# Designing a minibinder for a carrier domain-containing protein

The target is a carrier domain-containing protein from Gammaproteobacteria.

Target sequence: MSFERIIKEQIDELTDFDINKLVSDTLIEDIGLASLDFLSIQVNIKRELNIDVDLNALTEVQPRTYGDLLQFFREKYGDCAVSGRP

Starting binder sequence: SSKASIKKIAELVKELLKEGMPPEEIMQAFKTGAALTKGDIKEHEALLEILEEAEEEEPDEDLEEFIKALKEFIEYLKKANQ

Predicted complex (target, then binder):
Amino acid sequence: MSFERIIKEQIDELTDFDINKLVSDTLIEDIGLASLDFLSIQVNIKRELNIDVDLNALTEVQPRTYGDLLQFFREKYGDCAVSGRP
Amino acid sequence: SSKASIKKIAELVKELLKEGMPPEEIMQAFKTGAALTKGDIKEHEALLEILEEAEEEEPDEDLEEFIKALKEFIEYLKKANQ
């Protein structure tokens, strides 16, 4: 159960980005996520993990890459926020 | 995102309103998303068009309230791009 799996599924559903090419250095702007897509990401994380994502805190970090995005979740919500080994 | 993605977001908004999420909470997510991107005025306008058509077909007070908030947010975005 992880934020990374959910975020990858959302990218696959909402954009044309090839998730098999998604790496830590991938720029968020190159993925093709729009501002509206963050509602879907927040809702799906709430539904699957029961976590209320603090999107204001996310904007303060100013993430540029996919790795920056994942690090926000790891730092804010701990190990359950990152797709890691159990 | 794409036109299909915007339609999926429109359906999500309607679903969340039916589940009792306050329109203001939904709008907060859009404000945050706009801060993380370049501010997608055109995408918000496309969403507005879809939701206005849906409200016209099936009037709903919570959807009407959200539409008003979305119009105000679009106006805010236009000012921020001055």

All structures and effects described here come from computation, not from experiment.

## Round 1: K8R+I9M+A29L

In the binder's first helix, Lys8 forms a salt bridge with target Glu13 and Ile9 rests against target Leu36. Ala29, in its second helix, touches target Leu39. Compared with the starting design, does K8R+I9M+A29L improve binding?

Prediction: No, binding declines sharply. The variant cannot be placed reliably on the target, so no contacts reveal which swap is responsible. The starting design stays.

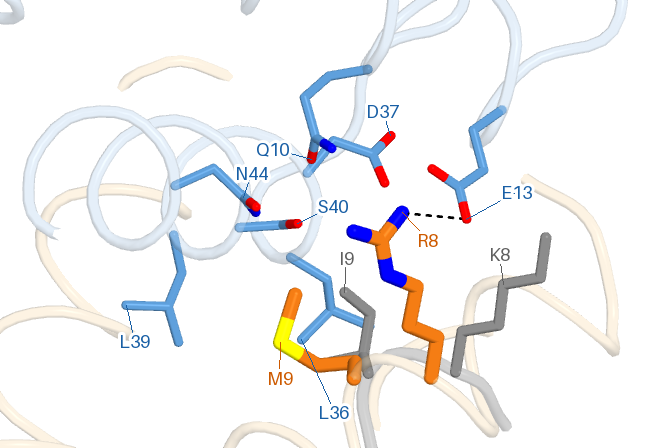
I9M and K8R near target Glu13, Leu36 and Leu39, with old side chains in gray, new ones in orange and target residues in blue. Each close-up shows one of several predicted models, with close polar atoms joined by dashes; the description keeps to bonds found in a majority of the models.

## Round 2: T37L

Thr37, in the loop after the binder's second helix, only grazes target Leu33, Ala34, Ser35 and Phe38. Is the T37L variant a stronger binder than the starting design?

Prediction: No, about equivalent, and the swap is dropped. Leucine settles against target Ile28, Leu33 and Ala34, but binder Gln28 loses its hydrogen bond to target Asn56. Gain and loss may cancel.

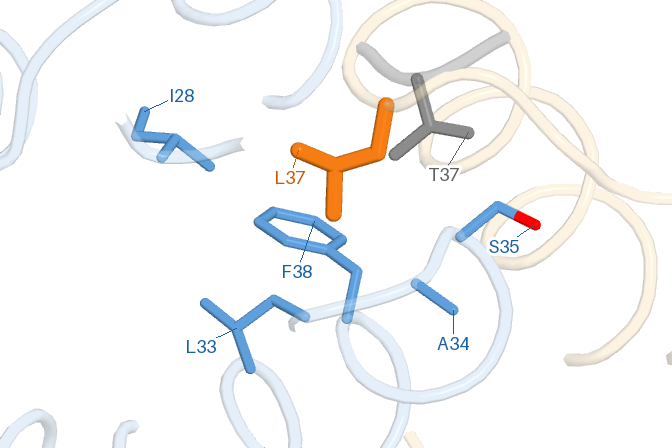
T37L beside target Ile28, Leu33, Ala34 and Phe38.

## Round 3: I9M+I26V

Binder Ile9 touches target Leu36, while binder Ile26, in the second helix, lies against target Leu39. How does binding shift, if at all, with I9M+I26V?

Prediction: It shifts far below that of the starting design, which is retained. No dependable bound structure emerges. Reshaping both hydrophobic side chains may spoil the fit around the target leucines, though their effects cannot be separated here.

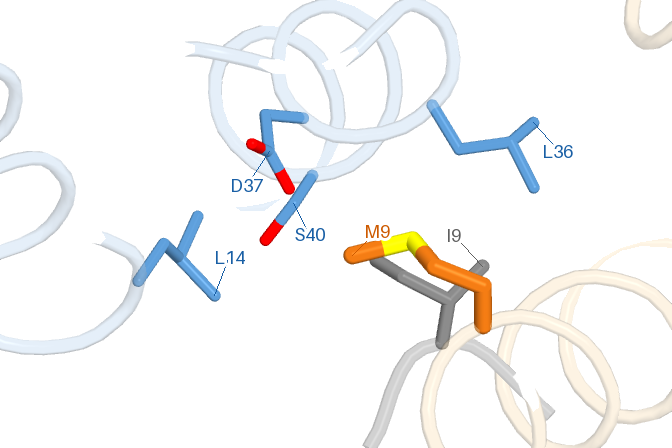
I9M with target Leu14, Leu36, Asp37 and Ser40.

## Round 4: L16V+A29S

Leu16, in the binder's first helix, contacts target Leu39 and Val43, and binder Ala29 meets that same leucine. Does L16V+A29S improve binding over the starting design?

Prediction: Yes, binding improves, and both swaps are carried forward. The valine keeps only the contact with target Val43. The serine still touches target Leu39 and adds hydrogen bonds to target Gln42 and the backbone of target Phe38 and Leu39. Binder Glu25 also bonds to target Gln42, while binder Gln28 and Thr32 gain packing against target Leu55 and Leu58, respectively. A small hydroxyl group plausibly helps seat the second helix, although the valine may contribute too.

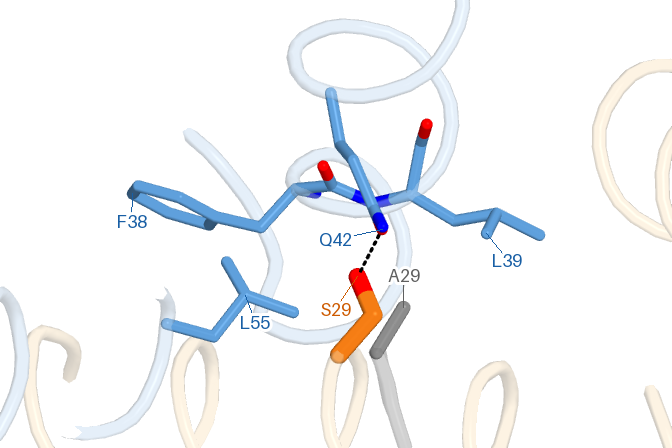
A29S among target Phe38, Leu39, Gln42 and Leu55.

## Round 5: A54D

Ala54, in the binder's third helix, makes no lasting contact with the target. Is the A54D variant a stronger binder than the best design so far?

Prediction: No, roughly equivalent, so alanine stays. Aspartate finds no partner on the target either, probably because it lies too far from the interface.

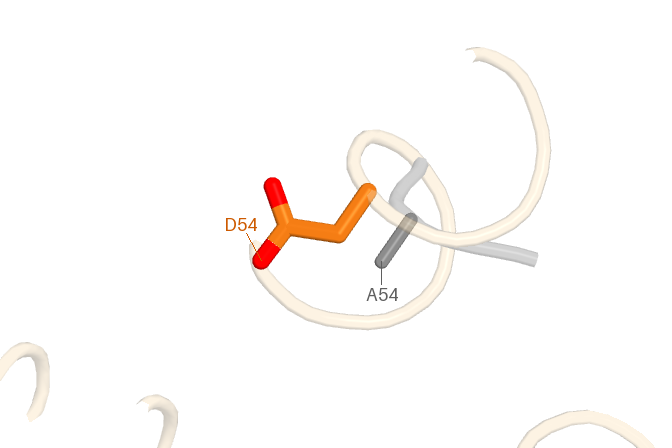
A54D, with no target residue close enough to be drawn.

## Round 6: I26L+G33E+L47I

In the binder's second helix, Ile26 contacts target Leu39 and Gly33 skims target Ser35 and Phe38. Leu47, in its third helix, touches target Leu36. Which way, if any, does I26L+G33E+L47I move binding?

Prediction: Steeply downward from the best design so far, and the swaps are discarded. The modelled complex is too uncertain to read. Glutamate may crowd the target where glycine leaves room, but either of the other swaps could also matter.

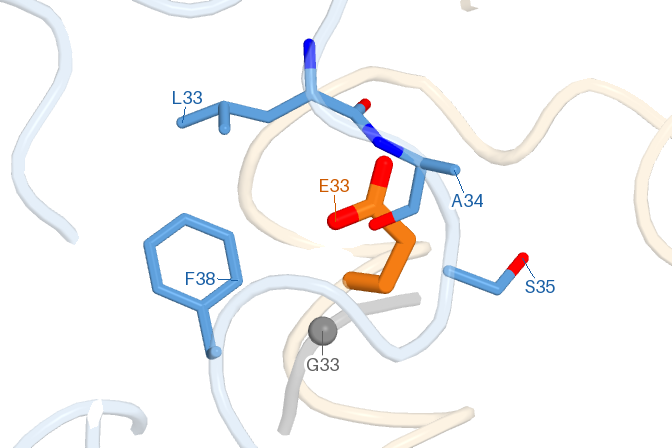
G33E facing target Leu33, Ala34, Ser35 and Phe38.

## Round 7: F30Y

Phe30, in the binder's second helix, lies against target Leu36 and Leu39. Compared with the best design so far, does F30Y improve binding?

Prediction: No, binding declines greatly, so phenylalanine stays. Tyrosine touches target Ser35 and Leu36 but leaves target Leu39. Binder Ala34 and Thr37 pick up contacts, yet the hydrogen bonds from binder Ser5 to target Asp37 and binder Glu25 to target Gln42 disappear. The added hydroxyl seems to suit this hydrophobic spot poorly and may shift the binder.

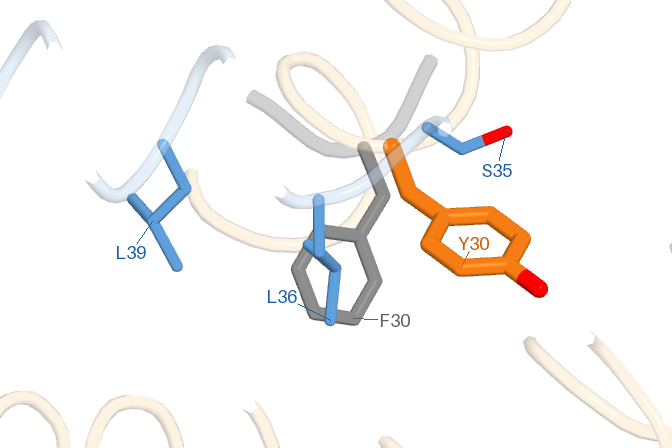
F30Y next to target Ser35, Leu36 and Leu39.

## Round 8: K8R+T37R+L47K

Binder Lys8 pairs with target Glu13, binder Thr37 now rests on target Phe38, and binder Leu47 touches target Leu36. Does K8R+T37R+L47K make a stronger binder than the best design so far?

Prediction: No, a much weaker one, and it is set aside. With no trustworthy bound arrangement, the cause is uncertain. Placing positive charges beside the target's nonpolar Phe38 and Leu36 may be costly.

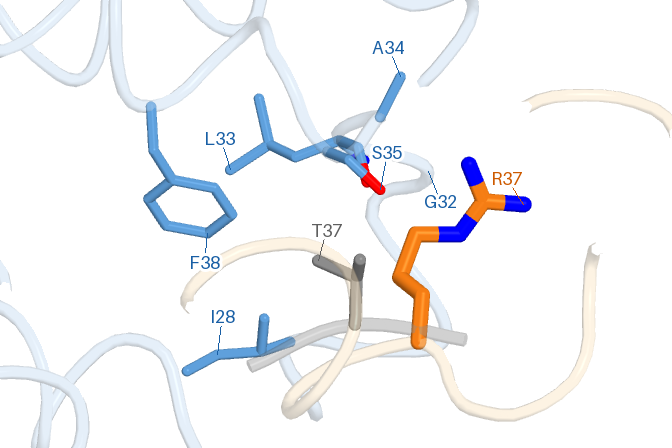
T37R near target Ile28, Leu33, Ser35 and Phe38.

## Round 9: M27I+T37V+E56K

The binder's Met27, in the second helix, and Glu56, in the third, have no consistent target partner, while its Thr37 touches target Phe38. How does binding respond, if at all, to M27I+T37V+E56K?

Prediction: It shifts upward, and all three swaps join the best design so far. Valine nestles against target Ala34 and Ser35, while the isoleucine and lysine still lack lasting contacts. Valine has threonine's shape without the hydroxyl, which may suit this largely nonpolar patch, though the other swaps could help indirectly.

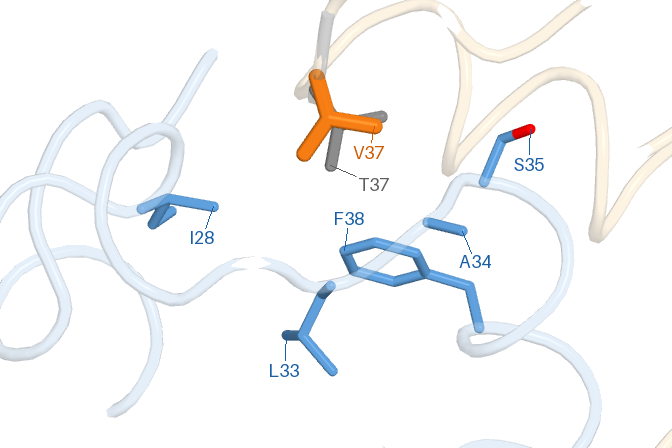
T37V alongside target Ile28, Ala34, Ser35 and Phe38.

## Round 10: S1N+Q28M+F30L

Ser1, at the binder's tip, makes backbone hydrogen bonds with target Leu14 and Gly32. In its second helix, Gln28 touches target Leu55 and bonds to target Asn56, and Phe30 covers target Leu36 and Leu39. Does S1N+Q28M+F30L improve binding over the best design so far?

Prediction: No, binding falls a long way, and nothing is kept. Asparagine holds no regular contact, methionine retains only target Leu55, and leucine reaches only target Leu36. Binder Lys8 loses its salt bridge, and binder Ser29 its bonds to the target backbone. Each swap removes an interaction, so all may contribute.

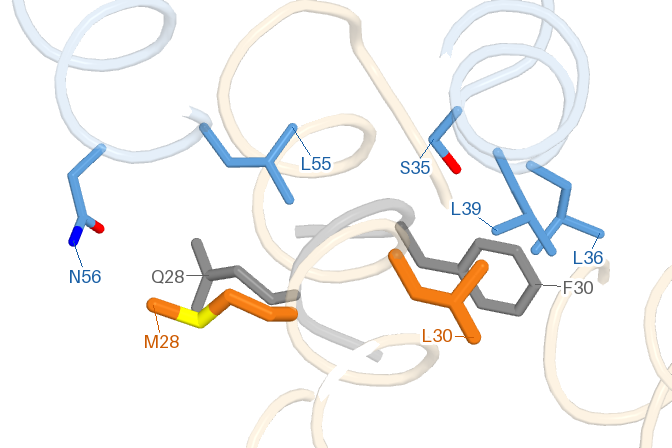
F30L and Q28M with target Leu36, Leu39, Leu55 and Asn56.

## Round 11: V16L+S29A+K79E

Binder Val16 touches target Val43, and binder Ser29 bonds to target Gln42 and the nearby backbone. Lys79, in the binder's fourth helix, has no stable target contact. Is V16L+S29A+K79E a stronger binder than the best design so far?

Prediction: No, weaker, so it is dropped. Leucine regains target Leu39, but alanine cannot make serine's hydrogen bonds. Binder Glu25 and Thr32 also lose their bonds to target Gln42 and Thr59, respectively. This reversal of round 4 suggests that the polar network matters, without isolating the serine.

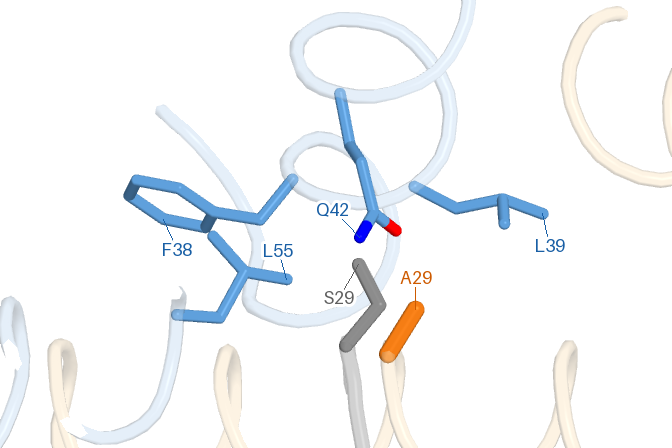
S29A beside target Phe38, Leu39, Gln42 and Leu55.

## Round 12: G39P

Gly39 sits in the loop between the binder's second and third helices, with no persistent target contact. How does binding shift, if at all, with G39P?

Prediction: It shifts upward, making this the best design so far. Proline only brushes target Ser35. Binder Ala35 gains a backbone hydrogen bond to target Gln62, while binder Gln28 loses its bond to target Asn56. Direct contact explains little, so proline's rigid ring may help by steadying the loop.

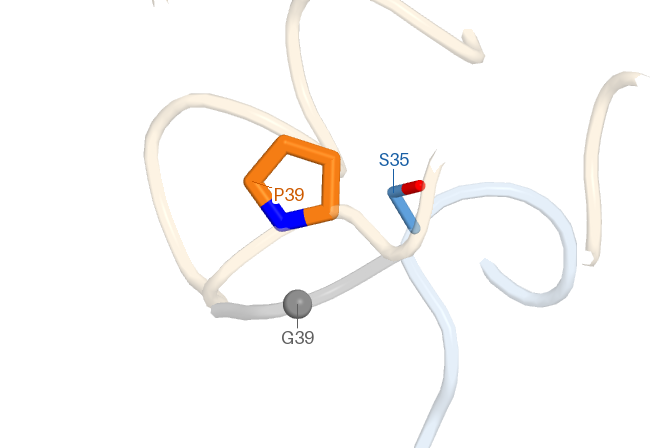
G39P near target Ser35.

## Round 13: E19R+G33A

Glu19, in the binder's first helix, forms a salt bridge with target Arg47, and binder Gly33 lightly touches target Ser35 and Phe38. Compared with the best design so far, does E19R+G33A improve binding?

Prediction: No, binding declines sharply, and neither swap is kept. Arginine loses the bridge, as expected for like charges. Alanine presses against target Ser35 and Phe38, while binder Ser5, Glu25 and Ser29 lose hydrogen bonds. The charge reversal, a methyl group nudging the helix aside, or both may be responsible.

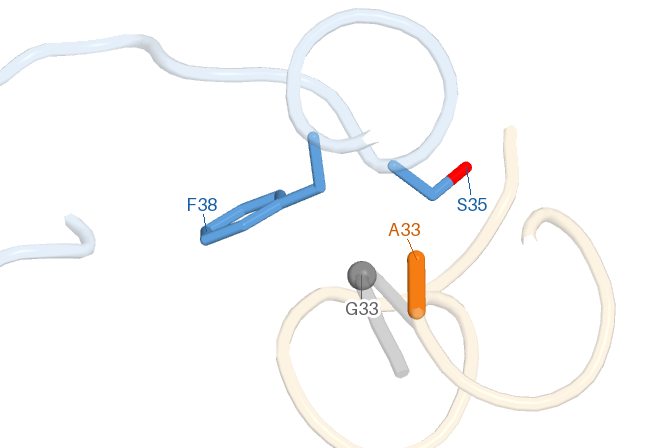
G33A opposite target Ser35 and Phe38.

## Round 14: S29L

Binder Ser29 hydrogen-bonds to target Gln42 and the backbone of target Phe38 and Leu39. Is the S29L variant a stronger binder than the best design so far?

Prediction: No, weaker, and serine stays. Leucine leans on target Gln42 and Leu55 but forfeits those bonds, and binder Glu25 and Thr32 lose contacts too. Hydrophobic bulk appears to be a poor substitute for a small polar group here.

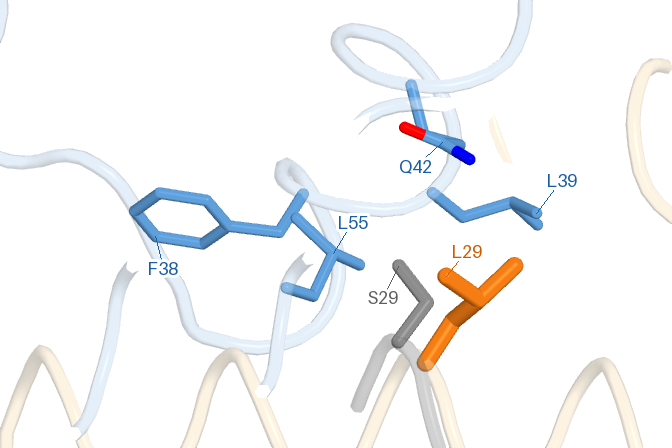
S29L among target Phe38, Leu39, Gln42 and Leu55.

## Round 15: V37N+P39L

In the binder's loop, Val37 contacts target Ala34, Ser35 and Phe38, while binder Pro39 just reaches target Ser35. Which way, if any, does V37N+P39L move binding?

Prediction: Far downward, leaving the best design so far unchanged. Asparagine trades valine's packing for a hydrogen bond to the backbone of target Leu33. The leucine finds no regular partner, and binder Ala35 loses its bond to target Gln62. Lost nonpolar contact and a looser loop are both plausible causes.

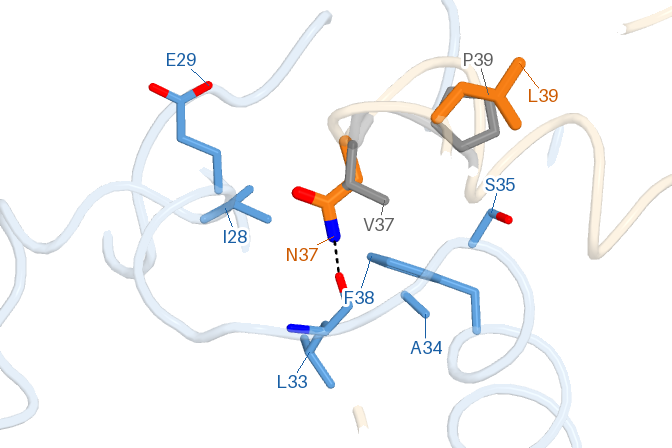
V37N and P39L with target Leu33, Ala34, Ser35 and Phe38.

## Round 16: I9M

Ile9, in the binder's first helix, rests against target Leu36. Does I9M on its own improve binding over the best design so far?

Prediction: Yes, binding improves, and the swap is kept. Methionine reaches both Leu36 and Leu39 of the target, and binder Gln28 regains its bond to target Asn56, although binder Ser5, Lys8 and Leu12 give up some contact. The longer, flexible side chain probably covers the leucine pair better. The declines in rounds 1 and 3 may therefore reflect the accompanying swaps or the earlier sequence background.

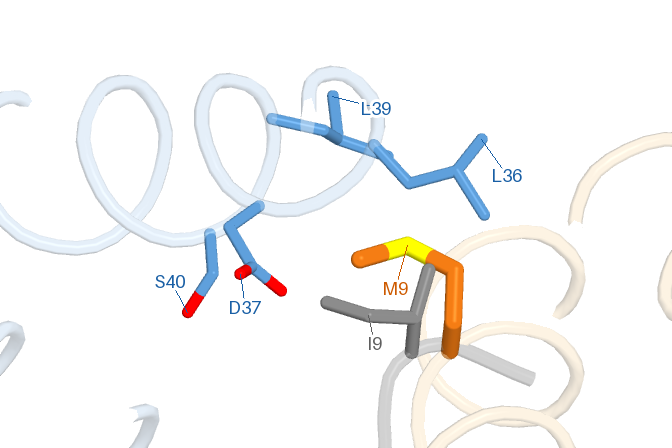
I9M beside target Leu36, Asp37, Leu39 and Ser40.

## Round 17: L36E

The binder's own Leu36, at the end of its second helix, sits against target Phe38, Leu58 and Pro63. Is the L36E variant a stronger binder than the best design so far?

Prediction: No, weaker, so leucine remains. Glutamate still touches target Phe38 and Pro63 but loses target Leu58. Its charge is probably unwelcome in this hydrophobic patch.

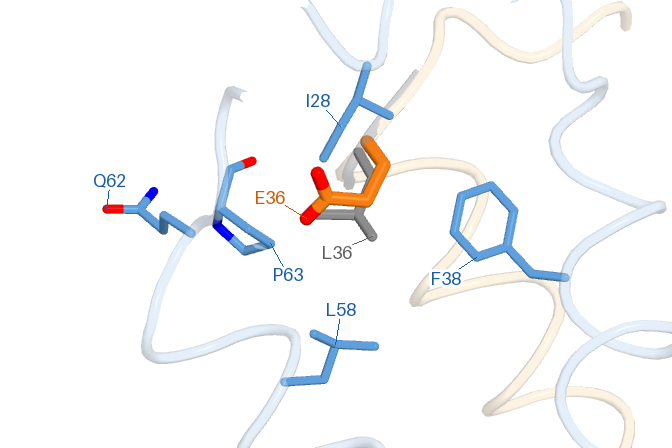
L36E near target Phe38, Leu58, Gln62 and Pro63.

## Round 18: I26G+Q28Y+E43D

Binder Ile26 contacts target Leu39, and binder Gln28 engages target Leu55 and Asn56. Glu43, in the binder's third helix, grazes target Ala34 and Leu36. How does binding shift, if at all, with I26G+Q28Y+E43D?

Prediction: It drops far below that of the best design so far, and the swaps are rejected. Glycine loses target Leu39, tyrosine touches target Asn56 without hydrogen-bonding, and aspartate remains peripheral. Binder Leu12 changes partners, and binder Glu19 loses its salt bridge. Glycine may leave a cavity and loosen the helix, but its share of the decline is unknown.

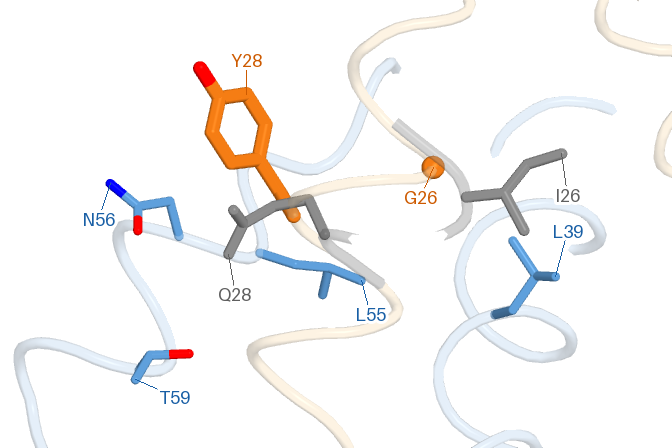
Q28Y and I26G with target Leu39, Leu55, Asn56 and Thr59.

## The final design

The best design overall comes from round 16 and carries I9M+L16V+M27I+A29S+T37V+G39P+E56K. It is predicted to bind far better than the starting design, with a confidently modelled interface.

Final binder sequence: SSKASIKKMAELVKEVLKEGMPPEEIIQSFKTGAALVKPDIKEHEALLEILEEAEKEEPDEDLEEFIKALKEFIEYLKKANQ

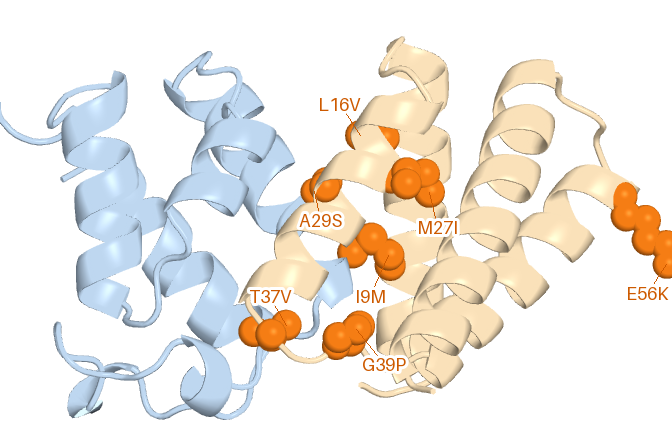
The whole final complex, with the target in pale blue, the binder in pale orange and side chains that differ from the start as orange spheres.

## What does this target want from a binder?

The predictions favor hydrophobic cover for target Leu36 and Leu39, supplied by binder Met9, Leu12, Ile26 and Phe30, with His44 alongside. They also favor nonpolar side chains around target Phe38, from binder Leu36 and Val37, and a proline at binder position 39 that may stiffen the loop. Binder Val16 covers target Val43.

Around this core, the favored design places polar partners. Binder Ser29 bonds to the target backbone and, with binder Glu25, to target Gln42. Binder Gln28 and Thr32 bond to target Asn56 and Thr59, respectively, while the acidic binder residues Glu15 and Glu19 pair with target Arg47.

On the binder, the predictions most clearly disfavor tyrosine at 30, leucine at 29 and glutamate at 36, each tested alone. Enlarging Gly33, replacing Ile26, reversing the charge of Glu19 and putting arginine or asparagine at 37 also look risky, though that evidence comes only from combined swaps.